The target is the ribonuclease P protein component from *Microcystis aeruginosa*.

Target sequence: MGLPQIHRLKHRQDFQAVYGTGKRYHGSHLTLISLEDSCPDAPGPSRFGISISKKVSKKAVVRNRLKRQIRAVIRELLPEIAAGWRGIIIIRPGAIECNYEHFLRELKQLLVKANIIHGH

Starting minibinder sequence: DLMMKIRITNFIDSKLRRGITDVDRLEAEFFRIYPVSDKKRERYSDFFFHMFQFIKEELEEERANQ

All structures and binding changes described here are computational predictions, not experimental observations.

## Trial 1: position 61

E61Y is predicted to leave binding essentially unchanged relative to the starting design, which remains the reference, the best design so far. In the binder's third helix, Glu61 forms a salt bridge with target Arg8, whereas tyrosine rests against target Gln5 and hydrogen-bonds to it. The new interactions may simply compensate for the old.

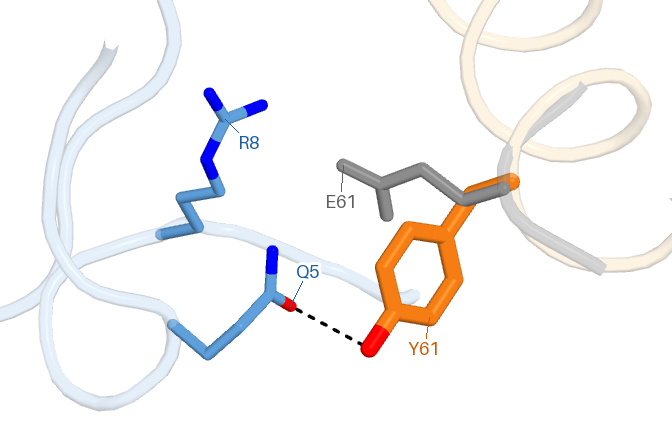
E61Y near target Gln5 and Arg8, with the old side chain in gray, the new one in orange and target residues in blue. Each close-up shows one of several predicted models, with close polar atoms joined by dashes; the text goes by what most predictions agree on, which may be fewer bonds.

## Trial 2: position 43

R43Y is predicted to improve binding and enters the reference. Arg43, in helix 3, has no persistent partner, but tyrosine lies against target Tyr19. Binder Phe47 gains contact with target Phe15 and a backbone hydrogen bond to Tyr19, while binder His50 loses touch with Tyr19. An aromatic ring probably covers this surface better than a flexible, charged chain.

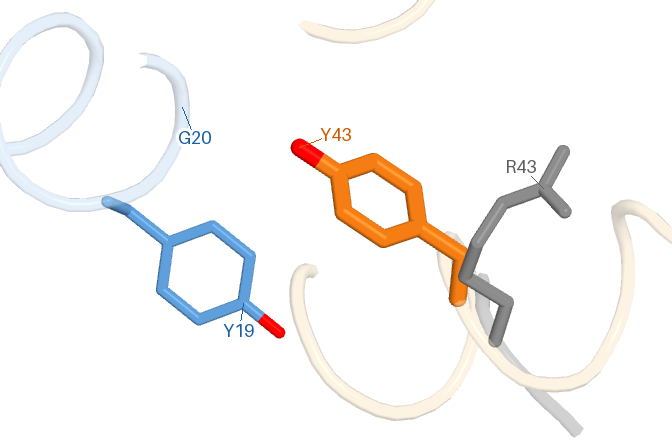
R43Y beside target Tyr19 and Gly20.

## Trial 3: position 5

K5P is predicted to stabilize the complex and is carried forward. Lys5, in helix 1, only grazes target Gln16 and Gly20, while proline settles against Gln16. Binder Asp1 and Leu2 now engage target Gly20 and Thr21, and binder Tyr43 hydrogen-bonds to the backbone of target Tyr19, although binder residues 46, 47 and 50 lose hydrogen bonds. Proline is often accommodated near the start of a helix, and here it may help seat the N-terminus.

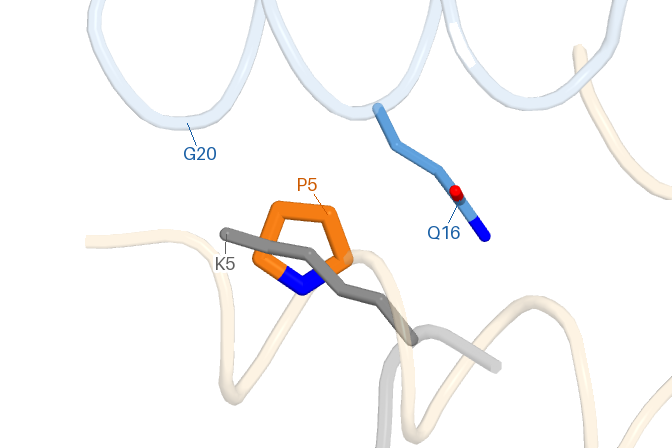
K5P with target Gln16 and Gly20.

## Trial 4: position 58

E58D ranks worse than the reference and is discarded. Both acids form a salt bridge with target Arg12 from helix 3, but only glutamate also lies along the arginine. The extra methylene group appears to supply contact that charge alone cannot replace.

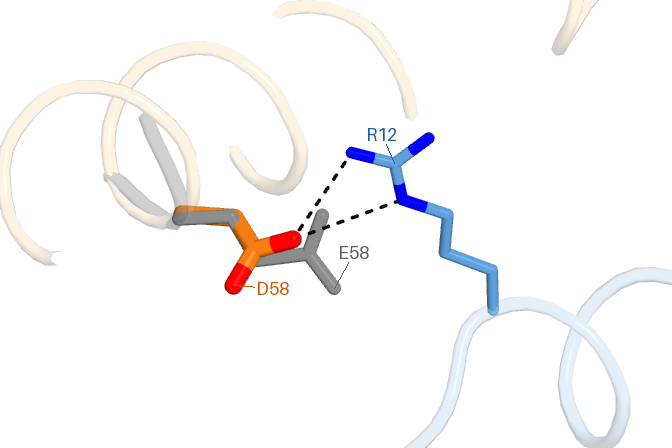
E58D facing target Arg12.

## Trial 5: position 46

D46W is predicted to be severely damaging and is not kept. Asp46, in helix 3, touches and hydrogen-bonds to target Ser53; tryptophan instead meets target Tyr19 and Ile90. Binder Phe49 gains target Ser53 but loses Arg63, and binder Leu2 separates from target Thr21. The bulky indole may disturb the fit well beyond its own site.

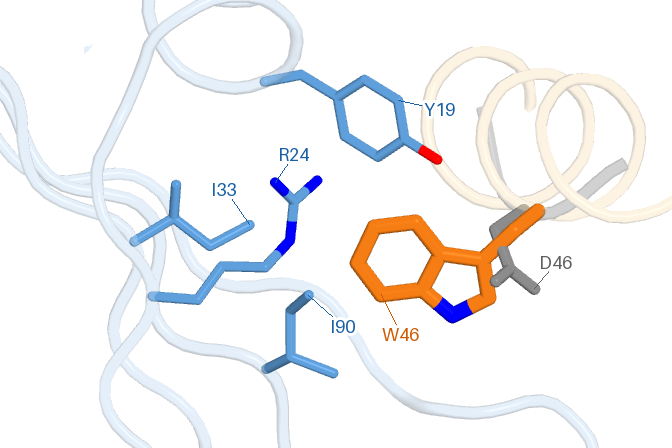
D46W among target Tyr19, Arg24, Ile33 and Ile90, with the old binder superimposed on the new pose.

## Trial 6: position 50

With H50I, the design is predicted to bind much more weakly, so the reference stands. Isoleucine preserves this helix 3 position's contacts with target Phe15 and Ser51 and adds Tyr19. However, binder Asp46 loses target Ser53, and binder Phe49 loses target Arg63. A β-branched side chain may fit poorly where the flat imidazole sits.

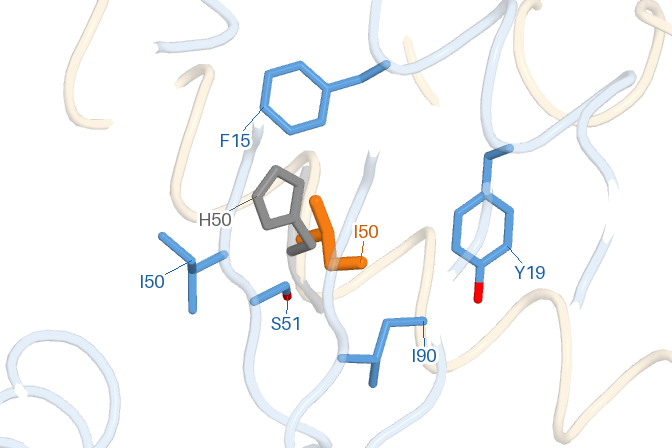
H50I surrounded by target Phe15, Tyr19, Ile50, Ser51 and Ile90.

## Trial 7: position 9

T9L is predicted to be tolerated without benefit, and threonine stays. Leucine in helix 1 retains contact with target Arg12 and Gln16 but cannot reproduce threonine's hydrogen bond to Gln16. The binder shifts: its N-terminus releases target Gly20 and Thr21, and its Tyr43 loses a hydrogen bond, while its Asp46 and His50 gain hydrogen bonds to target Tyr19 and Ser51, respectively. These changes seem to balance.

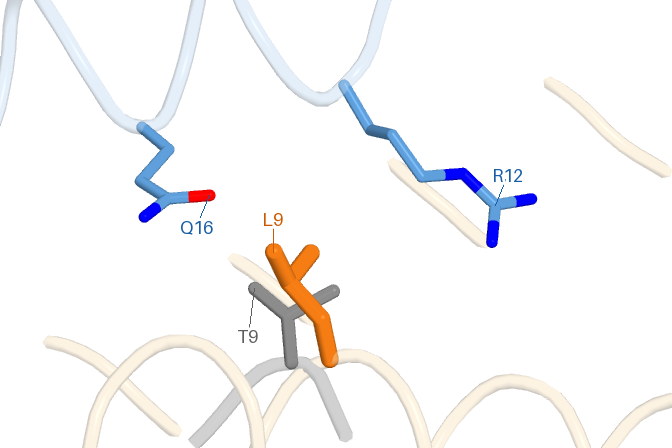
T9L next to target Arg12 and Gln16.

## Trial 8: position 50

H50D is predicted to impair binding greatly and is rejected. Aspartate still touches target Ser51 but, unlike histidine, not Phe15. Binder Leu2, Phe49 and Glu58 also lose close contacts. A short, charged group is probably ill suited to this partly hydrophobic site.

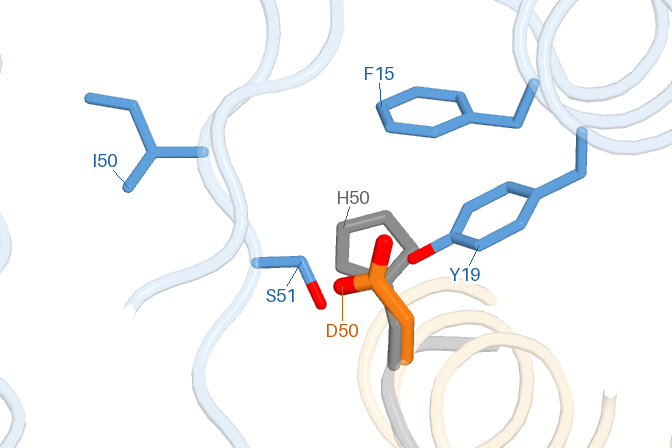
H50D with target Phe15, Tyr19, Ile50 and Ser51.

## Trial 9: position 9

T9E ranks far worse and is dropped. Glutamate forms a salt bridge with target Arg12 but gives up both the contact and the hydrogen bond that threonine makes with Gln16. Since leucine is tolerated without that bond, the cost more plausibly comes from leaving Gln16 or from placing another acid near binder Asp13.

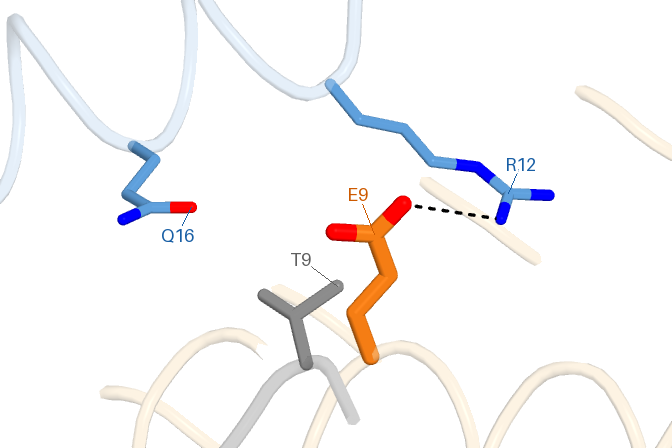
T9E alongside target Arg12 and Gln16.

## Trial 10: position 46

D46S is predicted to be neutral, leaving the reference in place. Serine exchanges aspartate's interactions with target Ser53 for a hydrogen bond to target Tyr19, and binder Tyr43 gains contact with target Ile33. Together with D46W, this suggests that a small polar side chain matters more here than a negative charge.

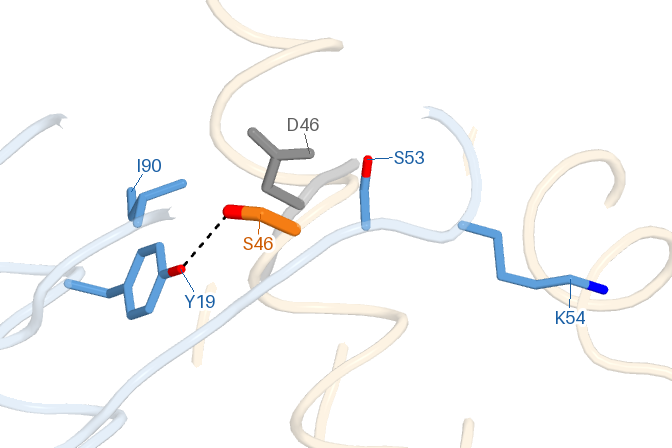
D46S amid target Tyr19, Ser53, Lys54 and Ile90.

## Trial 11: position 50

H50M ranks about level with the reference and is not adopted. Methionine maintains the contacts with target Phe15 and Ser51 and extends to Tyr19 and Ile88, while the backbone of binder Asp46 hydrogen-bonds to Ser51. Its flexible, unbranched chain may adapt where isoleucine cannot, while covering the phenylalanine that aspartate misses.

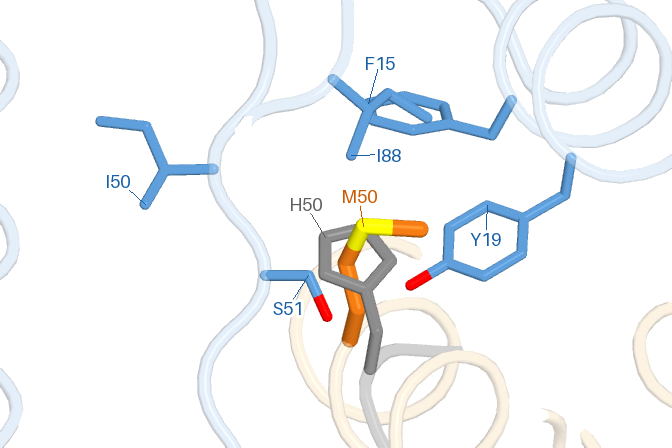
H50M among target Phe15, Tyr19, Ile50, Ser51 and Ile88.

## Trial 12: position 1

D1N has no appreciable predicted effect, and aspartate is retained. Either residue at the binder's N-terminus hydrogen-bonds to target Gly20 through the two backbones, which probably explains why removing the side-chain charge matters little.

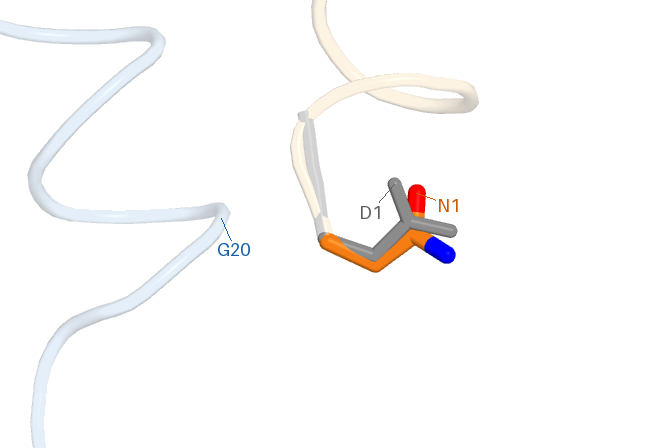
D1N beside target Gly20.

## Trial 13: position 9

T9N is predicted to destabilize the complex strongly and is set aside. Asparagine still touches target Gln16, but hydrogen-bonds to Arg12 instead and no longer lies against the arginine. Binder Asp1 loses its bond to target Gly20, and binder Phe47 loses Gln16. Of the residues tried here, only threonine and leucine nestle against both Arg12 and Gln16, suggesting a need for some nonpolar surface between them.

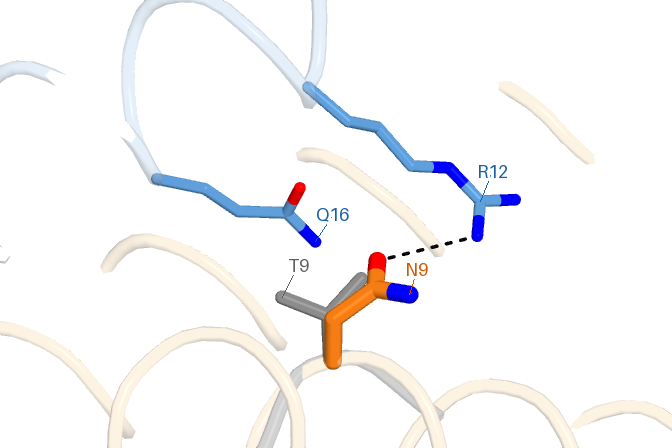
T9N with target Arg12 and Gln16.

## Trial 14: position 54

F54V is predicted to impair binding, so phenylalanine remains. From helix 3, its ring spans target Lys10, His11, Arg12 and Phe15, whereas valine reaches only Arg12 and Phe15. Binder Asp46 and Phe49 also lose their hold on target Ser53 and Arg63, although binder His50 gains a hydrogen bond to target Tyr19. Valine is probably too small to cover this patch.

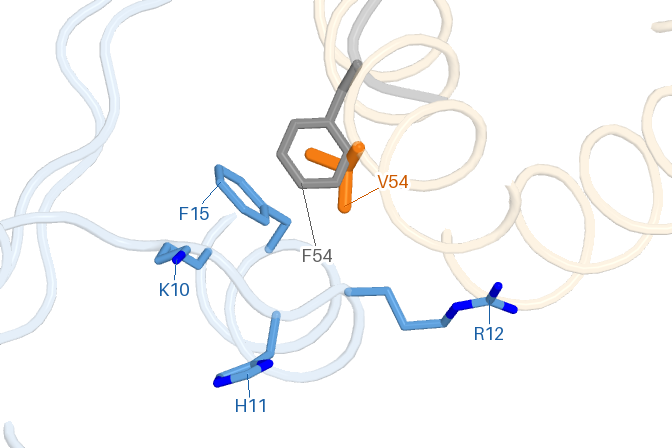
F54V against target Lys10, His11, Arg12 and Phe15.

## Trial 15: position 40

K40E is predicted to be advantageous and yields a new reference. Lys40, early in helix 3, makes no lasting contact, whereas glutamate forms a salt bridge with target Arg24. Binder Tyr43 also gains contact with target Ile33. Reversing the charge plausibly turns an unfavorable approach to the arginine into an attraction.

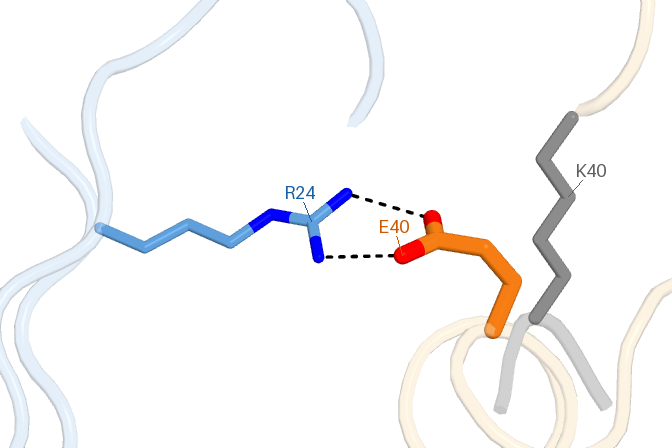
K40E opposite target Arg24.

## Trial 16: position 43

Y43W is predicted to bind about as tightly as the reference and is not carried forward. Tryptophan keeps tyrosine's contacts with target Tyr19, Arg24 and Ile33 and adds Thr31 and Ile90, but lacks the hydrogen bond to the Tyr19 backbone. Broader coverage may offset the missing bond.

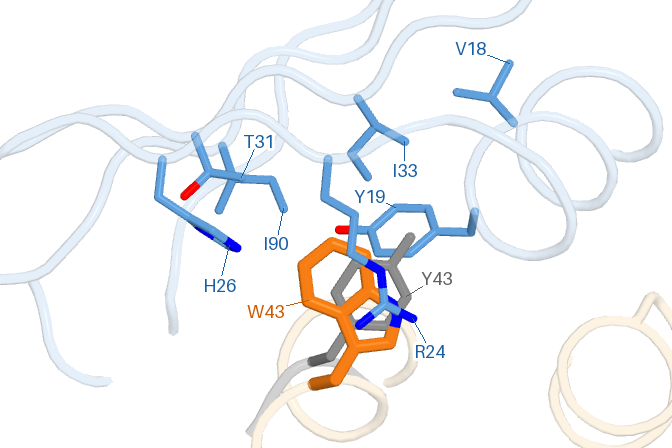
Y43W among target Val18, Tyr19, Arg24, His26, Thr31, Ile33 and Ile90.

## Trial 17: position 1

D1S ranks much the same as the reference, which is unchanged. As with asparagine, the backbone hydrogen bond to target Gly20 persists, consistent with a minor role for this side chain.

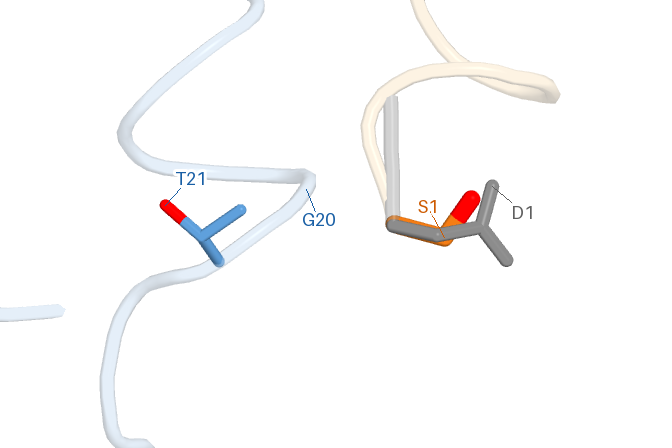
D1S near target Gly20 and Thr21.

## The resulting design

The best design overall carries K5P/K40E/R43Y. It ranks far better than the starting design, and its interface is predicted with confidence.

Final sequence: DLMMPIRITNFIDSKLRRGITDVDRLEAEFFRIYPVSDKEREYYSDFFFHMFQFIKEELEEERANQ

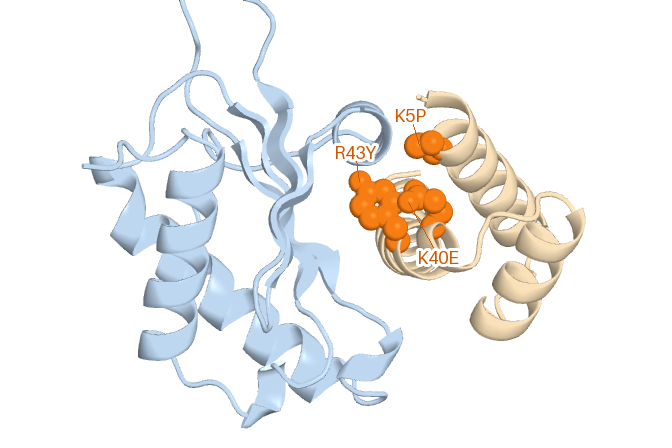
The final complex, with the target in pale blue, the binder in pale orange and side chains that differ from the start as orange spheres.

## What the predictions favor

Helix 3 carries most of the modelled interface. The predictions favor an aromatic residue at binder position 43, tyrosine or tryptophan, against target Tyr19, and phenylalanine over valine at 54, beside target His11, Arg12 and Phe15. Position 50 suits histidine or methionine against target Phe15 and Ser51, while position 46 suits a small polar residue. Glutamate is preferred at 40 and 58, opposite target Arg24 and Arg12. Binder Phe47, Phe49 and Met51 add contacts, and Asp24 and Glu27 in helix 2 pair with target Lys54, but these positions are untested.

In helix 1, the predictions favor proline at 5 and threonine or leucine at 9, both against target Gln16. Positions 1 and 61 accept the substitutions tried. They disfavor tryptophan at 46, isoleucine or aspartate at 50, aspartate at 58, and glutamate or asparagine at 9. Although the target surface is basic, an added acid appears to help only where it meets a positive partner without sacrificing an existing close fit.